This document is about a small binder built against bacterial 50S ribosomal protein L29. Everything here, structures and outcomes alike, is computed; nothing has been measured in an assay.

Target sequence: MTKKMTELTGAEVNKGVQASESGGTMITGAGIDFYKLLTIRQALQLQMVGMRMSSRLPQGTTLARRHLGLKGNKESLLRQVQELIDRIQAERAADAAERAADAD
Starting binder sequence: SSKEKEVIITLEDLEKAKNMSEEEIREFIIRKAKEAGADEAMLRAIKKLGFEALLTIIGLLRQGKIDVKDLEKYFKDD

The two are predicted to dock like this:
């Protein structure tokens, strides 16, 4: 059963964003979904000021409605997406702090 | 026309911006906005909010967390 992007947790995202042994960052699973969410936020922010990344990419409102199932005007959508990001980032920080405390 | 009020940052522009300083990026974006016919209110909005939004995307590109191809791959629709 596929989990909705609005239900992502910070712990799940941290598992999907890990340093690789080659020195880069490995982005998998929930990590990919989180970076999609960030991109939707950026697309909305650009749309708010009349900017757009490429004429071939959907506007931020379209992305939020299609990929996140959210409703509302562009201002409401941006607020909702930002709130999701803020919650996930707080959970990521808490998860990271808990893992650091458990490490000797 | 309504299309003249839209400032389009191409994927090529983003690729160039990865190698620019923050000041160079600001100048580049303002130049593109003026060329697109942005009025004073739009320029103020870009300086206040749009610049920060673009810097975030450029930062992700520099860190290798997303790629220009990923932007098209993830969200490519007609």
């Amino acid at each position: 059963m596929t989990k909705k992007m609005t239900e992502l947790t910070g712990a799940e995202v941290n598992k999907g964003v890990q340093a690789s042994e080659s020195g880069g960052t490995m982005i998998t699973g929930a990590g990919i979904d989180f970076y999609k969410l960030l991109t939707i936020r950026q697309a909305l922010q650009l749309q708010m000021v009349g900017m757009r990344m490429s004429s071939r990419l959907p506007q931020g409102t379209t992305l939020a409605r299609r990929h996140l199932g959210l409703k509302g005007n562009k201002e409401s959508l941006l607020r909702q997406v930002q709130e999701l990001i803020d919650r996930i980032q707080a959970e990521r920080a808490a998860d990271a702090a808990e893992r650091a405390a458990d490490a000797d | 026309s309504s299309k003249e009020k839209e400032v389009i940052i191409t994927l090529e522009d983003l690729e160039k911006a990865k190698n620019m300083s923050e000041e160079e990026i600001r100048e580049f974006i303002i130049r593109k906005a003026k060329e697109a016919g942005a009025d004073e209110a739009m320029l103020r909005a870009i300086k206040k909010l749009g610049f920060e939004a673009l810097l975030t995307i450029i930062g992700l590109l520099r860190q290798g967390k997303i790629d220009v191809k990923d932007l098209e791959k993830y969200f490519k629709d007609d």

How does the starting design sit? Its first strand runs along the target strand around M51 and R52, with V7 and I9 forming backbone-to-backbone hydrogen bonds to the target's G50, R52 and S54. Binder helix 3 lies over the target's Q42, L46 and V49, using A45, I46, L49, A53, L54 and I57. Helix 4 adds Y74, near the target's I32 and K36, and F75, which reaches K36, T39, I40, L63 and H67. Two salt bridges sit at the edges: E6 with the target's R52, and D77 with its R66.

Each variant below is compared with the parent, meaning the best design so far.

## I9→F and L71→M

What happens when strand residue I9 becomes a larger aromatic and helix 4 residue L71 becomes methionine?

Prediction: the variant is predicted to bind worse, so the parent stays. I9 packs on the target's M51 and shares backbone hydrogen bonds with R52 and S54. F9 adds contact with M53 but loses the bond to S54. M71 gains packing on M53 and L57. The larger ring may disturb the strand pairing, though the two edits are not separated.

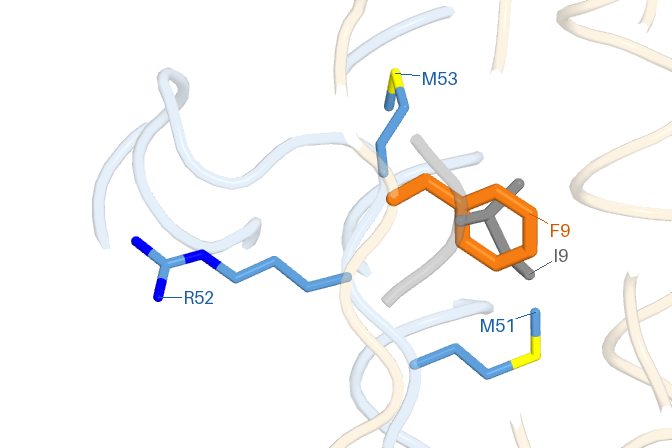
Close-up of I9→F, with the old side chain gray, the new one orange, and the target's M51, R52 and M53 blue. Throughout, dashed lines are the polar contacts of just the one model drawn; the description keeps to bonds found in a majority of the models.

## E72→Y and K76→W

Can two aromatics near the end of the binder find useful surface on the target?

Prediction: the modelled interaction gets weaker, and the parent is kept. E72 only grazes the target's L57, and K76 has no steady partner. Y72 now packs on L57 and W76 on R56, so contact grows while the predicted binding falls. The contacts do not explain why.

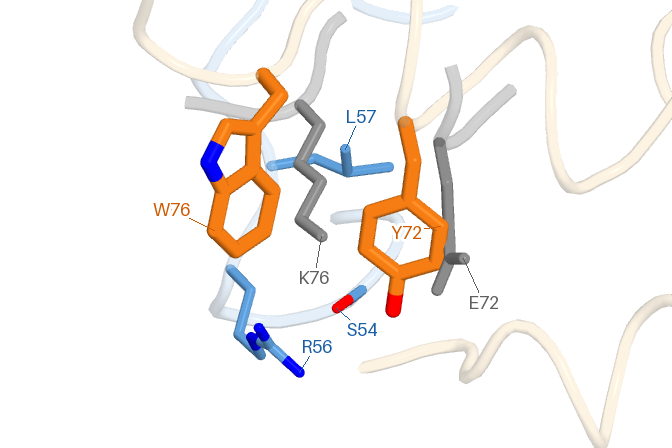
Close-up of E72→Y and K76→W beside the target's S54, R56 and L57.

## E6→R and I46→L

What if the acid at E6 becomes a base, while I46 in helix 3 becomes leucine?

Prediction: this variant is predicted to bind far worse; the parent is unchanged. E6 forms a salt bridge with the target's R52 and a hydrogen bond to Q59, while I46 packs on V49 and M51. The model no longer places the binder reliably, so new contacts cannot be read. Arginine facing R52 would likely replace attraction with repulsion, but the share owed to I46→L is unknown.

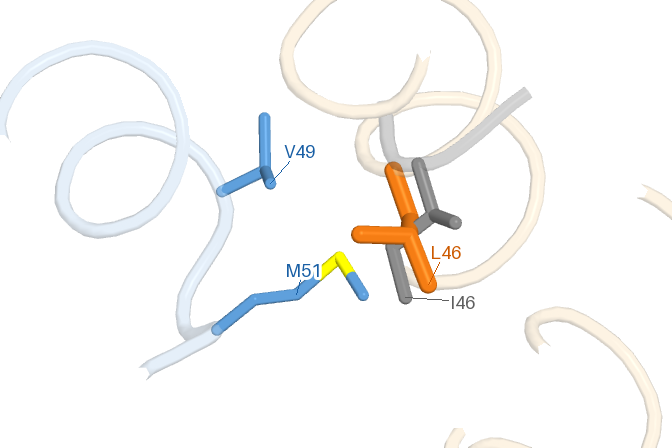
Close-up of I46→L, with the variant laid onto the earlier design's pose, near the target's V49 and M51.

## L14→I and E52→Q

Does it matter if L14 in helix 1 changes only its shape, and E52 in helix 3 loses its charge?

Prediction: yes, the variant is predicted to bind worse, and the parent carries on. Residue 14 packs on the target's M53 before and after, and residue 52 stays at the fringe of Q42. L71 even picks up packing on T39. Nothing in these contacts accounts for the loss.

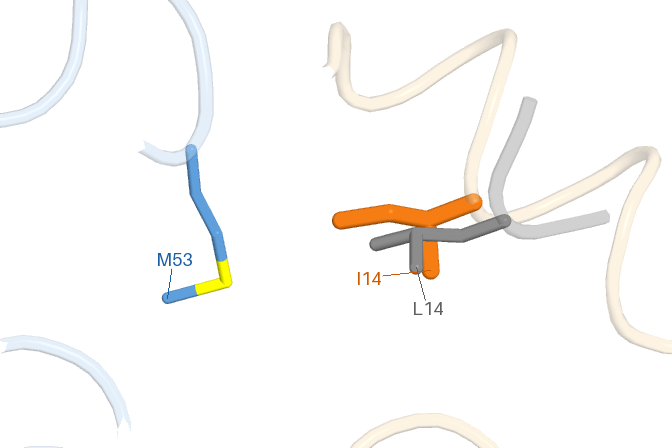
Close-up of L14→I beside the target's M53.

## I66→M and Y74→I

Can the loop residue I66 become methionine while Y74 in helix 4 gives up its ring?

Prediction: the modelled interaction gets much weaker, so the parent remains. I66 packs on the target's Y35, and Y74 on I32 and K36. With both edited, the predicted placement is too uncertain to show what replaces those contacts. Isoleucine cannot offer K36 the polar group that tyrosine has, which may contribute.

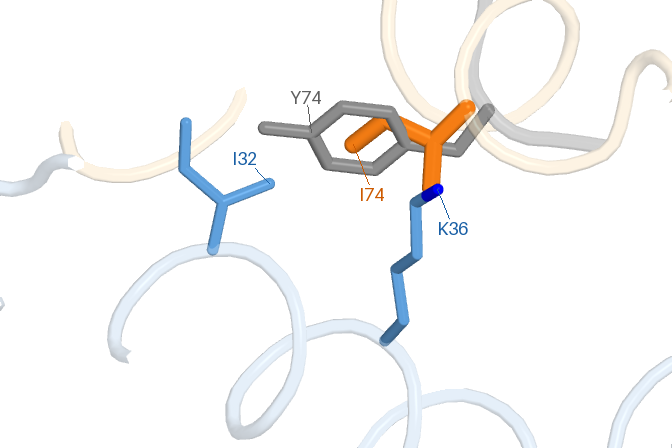
Close-up of Y74→I near the target's I32 and K36.

## L71→F and F75→D

What if an aromatic appears at position 71 as the one at position 75 is replaced by an acid?

Prediction: the variant is predicted to bind worse, and the parent holds. F75 packs on the target's K36, T39, I40, L63 and H67; D75 has no steady contact. F71 does gain T39, M53 and L57, while Y74 shifts away from I32 towards L57 and P58. A small charged group is probably a poor substitute for the broad greasy ring at 75.

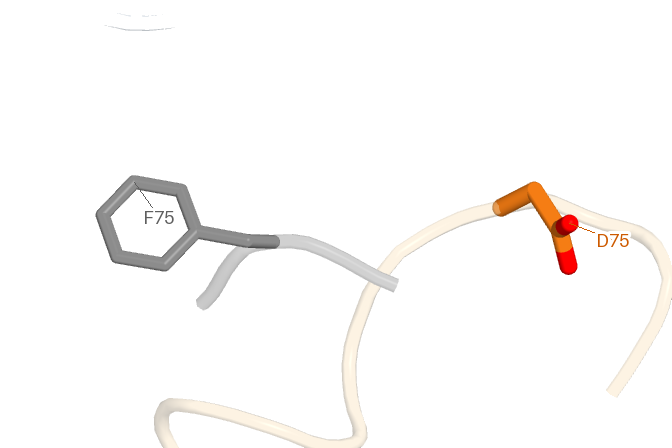
Close-up of F75→D, with the old binder laid onto the new pose and no target residue near enough to be drawn.

## L49→I and Y74→N

How does the design respond when L49 in helix 3 becomes isoleucine and Y74 becomes a small polar residue?

Prediction: it is predicted to bind better, and both edits enter the parent. I49 still packs on the target's V49. N74 keeps K36 but gives up I32, and I57 gains packing on T39. A polar side chain plausibly suits the neighbourhood of charged K36, although the pair cannot be credited separately.

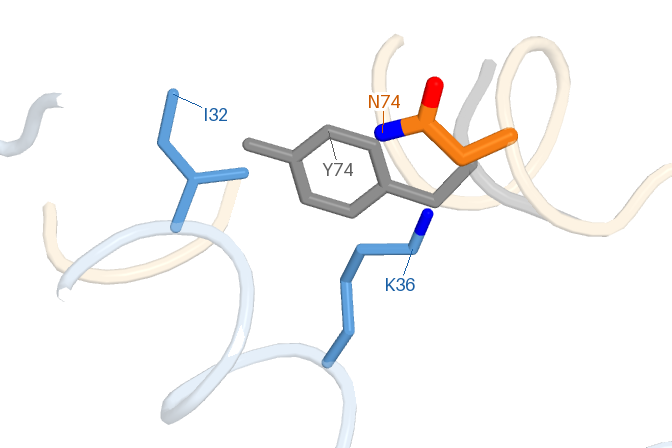
Close-up of Y74→N near the target's I32 and K36.

## I9→Y and L54→Q

Can the interface absorb a tyrosine in the strand and a polar glutamine in helix 3?

Prediction: no, the modelled interaction becomes far weaker, leaving the parent as it was. I9 packs on the target's M51 and pairs with R52 and S54 through its backbone; L54 packs on L46 and M51. The variant has no dependable predicted pose. Putting glutamine against greasy L46 and M51 is a likely cost, but I9→Y may matter as much.

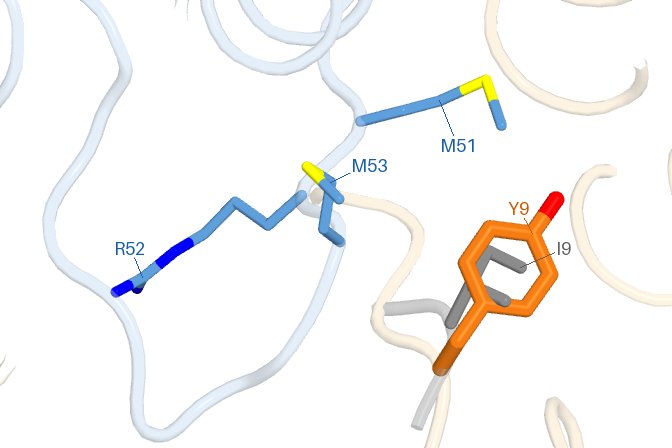
Close-up of I9→Y beside the target's M51, R52 and M53.

## M42→Q and L54→I

What if M42 turns polar while L54 stays greasy but changes shape?

Prediction: the variant is predicted to bind better and becomes the parent. M42 packs on the target's G50, whereas Q42 makes a side-chain hydrogen bond to the backbone of V49. I54 keeps L46 and M51. Some packing disappears elsewhere: E6 on R52, and I57 on T39. The new polar bond may help, but the edits arrive together.

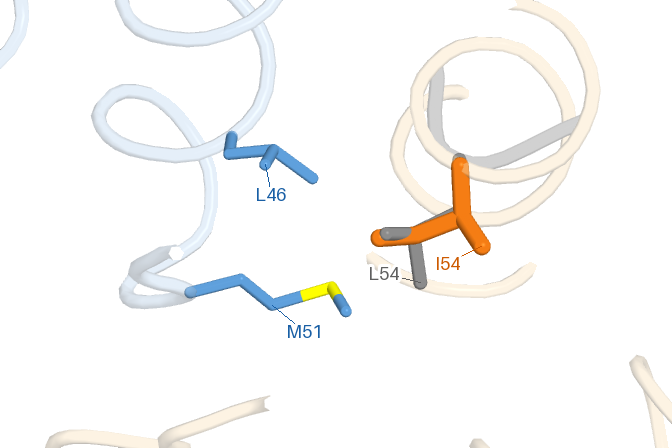
Close-up of L54→I against the target's L46 and M51.

## L11→Q and L14→I

Does helix 1 tolerate a polar residue at 11 together with isoleucine at 14?

Prediction: the modelled interaction gets far weaker, and the parent stands. L11 packs on the target's S54 and L14 on M53. No confident placement survives the paired edits, so the replacement contacts are unknown. Losing a greasy side chain at 11 may hurt, though the contacts cannot apportion the blame.

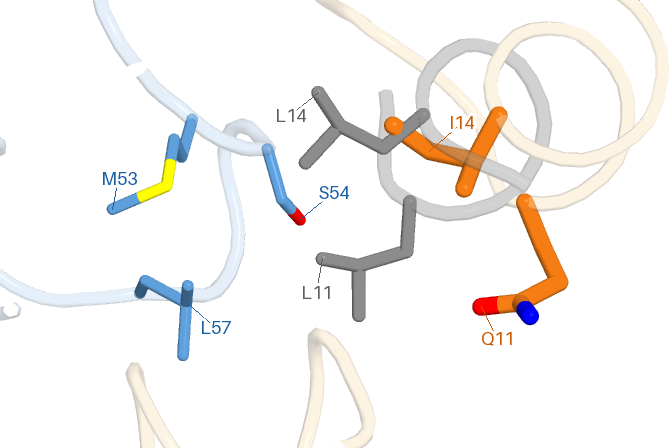
Close-up of L11→Q and L14→I, with the variant laid onto the earlier design's pose, near the target's M53, S54 and L57.

## L71→M and D78→E

What do two conservative edits near the binder's end do?

Prediction: predicted binding is about level, so the parent is retained. L71 packs on the target's T39, while M71 packs on M53 instead. D78 sits at the margin of R66, and E78 has no steady contact. One modest greasy contact seems to stand in for another.

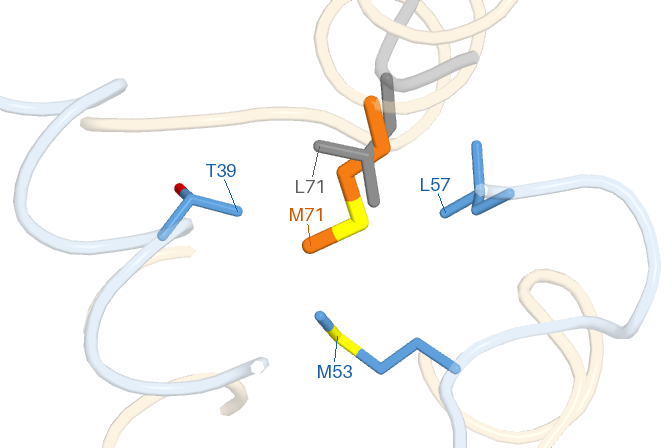
Close-up of L71→M near the target's T39, M53 and L57.

## E4→Y and L60→M

Can an aromatic replace the acid at loop position 4 while L60 in helix 3 becomes methionine?

Prediction: the modelled interaction gets stronger, and both edits are carried forward. E4 packs on the target's V49 and G50 and has a side-chain hydrogen bond to the G50 backbone. Y4 keeps the packing without that bond. M60 still packs on Y35 and L38. Tyrosine's larger surface may compensate at position 4, but neither edit is tested alone.

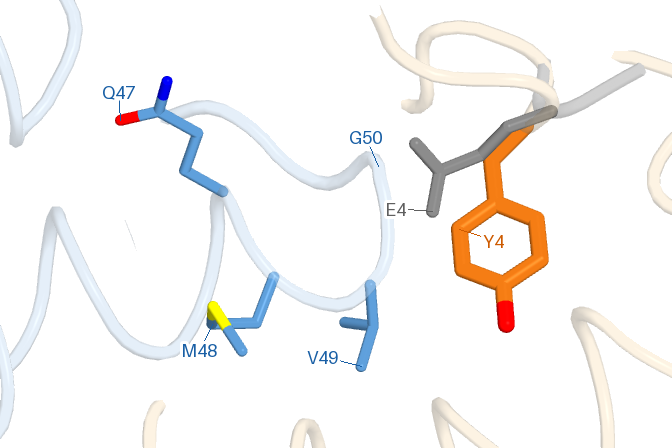
Close-up of E4→Y beside the target's Q47, M48, V49 and G50.

## I29→V and F75→L

Is a smaller greasy residue enough at both I29 in helix 2 and F75 in helix 4?

Prediction: the variant comes out roughly equal, and the parent is kept. V29 still packs on the target's M51. L75 holds T39 and L63 but drops K36, I40 and H67. L71 gains T39, while D77 loses its packing on R66. Leucine's retained greasy contact may soften the loss of the ring.

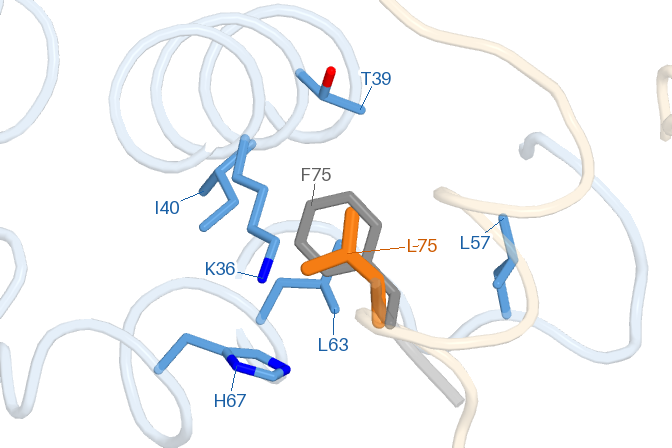
Close-up of F75→L near the target's K36, T39, I40, L57, L63 and H67.

## D70→E and K76→G

What changes when D70 keeps its charge but lengthens, and K76 loses its side chain?

Prediction: little changes in predicted binding, and the parent remains. Residue 70 has no steady target contact in either version. G76 comes only marginally near the target's R56, L57 and P58. L71 gains T39 as D77 loses packing on R66. Neither edited side chain was doing much at the interface.

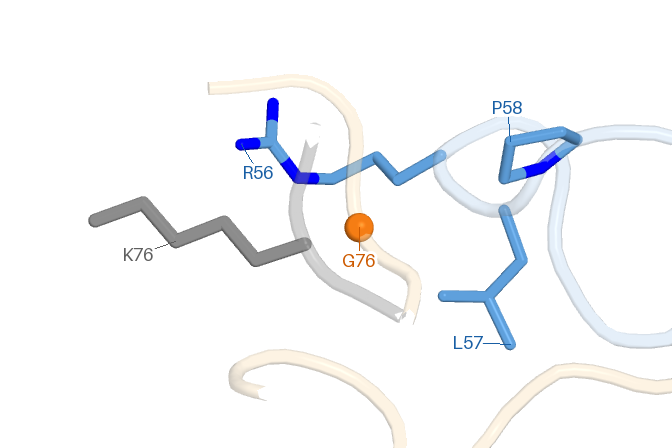
Close-up of K76→G near the target's R56, L57 and P58.

## A53→E and F75→M

Can small A53 become a charged residue while F75 becomes a flexible methionine?

Prediction: the variant is predicted to bind far worse, so the parent is unchanged. A53 packs on the target's L46 and its backbone hydrogen-bonds to Q42; F75 covers K36, T39, I40, L63 and H67. The resulting pose is unreliable. A larger, charged side chain beside L46 is a plausible problem, but F75→M is also in play.

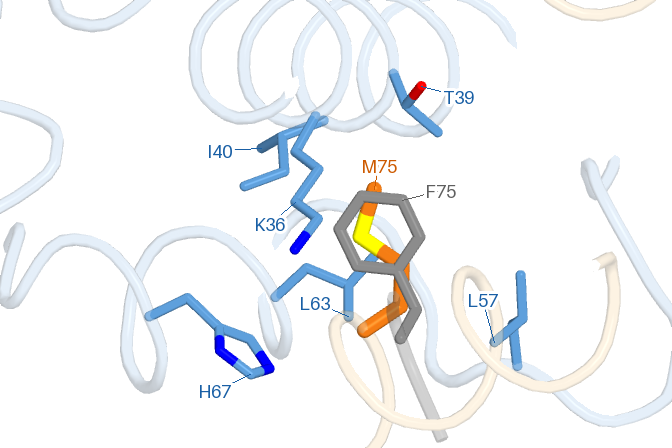
Close-up of F75→M near the target's K36, T39, I40, L57, L63 and H67.

## T56→R and F75→N

What if helix 3 gains a positive charge at 56 and position 75 turns polar?

Prediction: the modelled interaction weakens, and the parent stays. R56 still packs on the target's Q42 but brings its charge close to R41. N75 leaves F75's whole patch and only skims P58, and A53 loses its backbone bond to Q42. Like charges and a lost greasy ring both probably count against this pair.

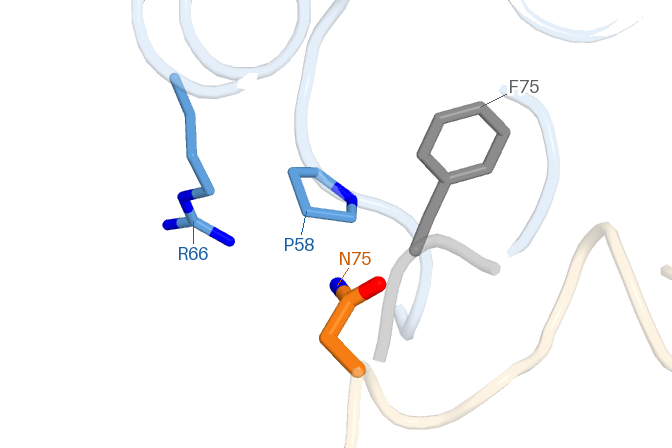
Close-up of F75→N, with the old binder laid onto the new pose, near the target's P58 and R66.

## K5→Y and F75→W

Would an even larger aromatic at 75 help, alongside tyrosine at loop position 5?

Prediction: no, the variant is predicted to bind worse, and the parent is retained. Y5 stays at the edge of the target's G50, as K5 does. W75 keeps all of F75's contacts and adds L57, and E6 regains packing on R52. However, D77 loses both its packing and its salt bridge with R66, a charge pairing whose absence may outweigh the gains.

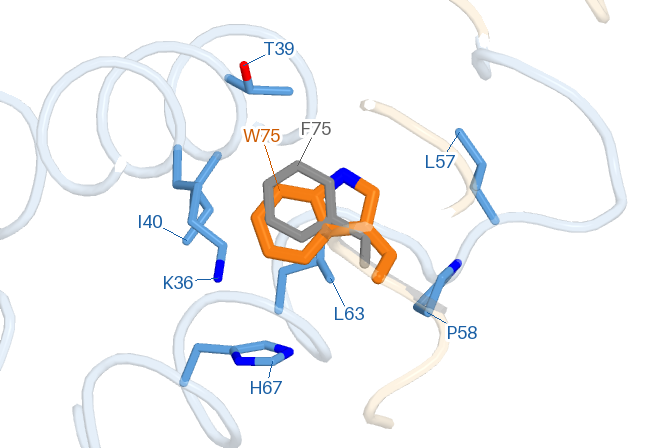
Close-up of F75→W near the target's K36, T39, I40, L57, P58, L63 and H67.

## The final design

Which design leads? The parent carrying E4→Y, M42→Q, L49→I, L54→I, L60→M and Y74→N does, and it is predicted to bind far better than the start.

Final binder sequence: SSKYKEVIITLEDLEKAKNMSEEEIREFIIRKAKEAGADEAQLRAIKKIGFEAILTIIGMLRQGKIDVKDLEKNFKDD

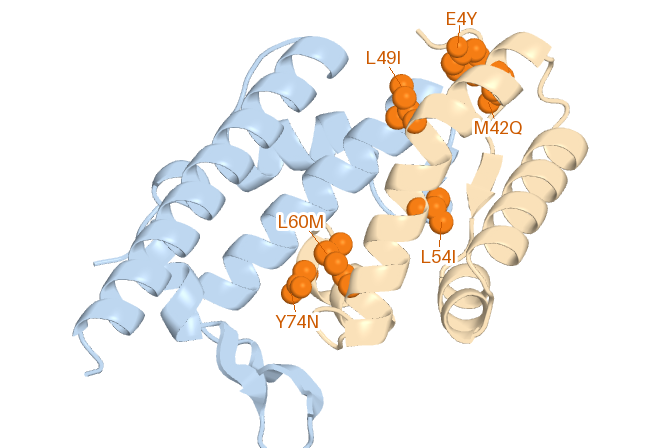
The whole final complex, with the target pale blue, the binder pale orange, and the side chains that differ from the start as orange spheres.

## What does this target want from a binder?

The predictions favor a strand that pairs with the target around G50 to S54, with I9 kept: phenylalanine and tyrosine there both accompany losses. Beside it, greasy side chains suit V49, L46 and M51. Isoleucine appears at 49 and 54 in improved variants, whereas glutamine at 54 appears in a failed one. Small A53 also looks worth keeping.

At 75, phenylalanine is the safest choice, covering T39, I40 and L63 beside K36 and H67. Leucine comes out level, while aspartate, asparagine, methionine and tryptophan all sit in weaker variants. Next door at 74, asparagine near K36 belongs to an improved pair.

Charge deserves care. The predictions favor acids facing the target's arginines, as with E6 at R52 and D77 at R66, and advise against adding arginine near R52 or R41. Polar residues can fit at the rim, as Q42 does beside the V49 backbone.

Helix 1 is best left with L11 and L14, since both variants containing L14→I fall behind. Extra contact alone is a poor guide: several variants gain it and are still predicted to bind worse. Because every edit came with a partner, these lessons remain leads rather than proofs.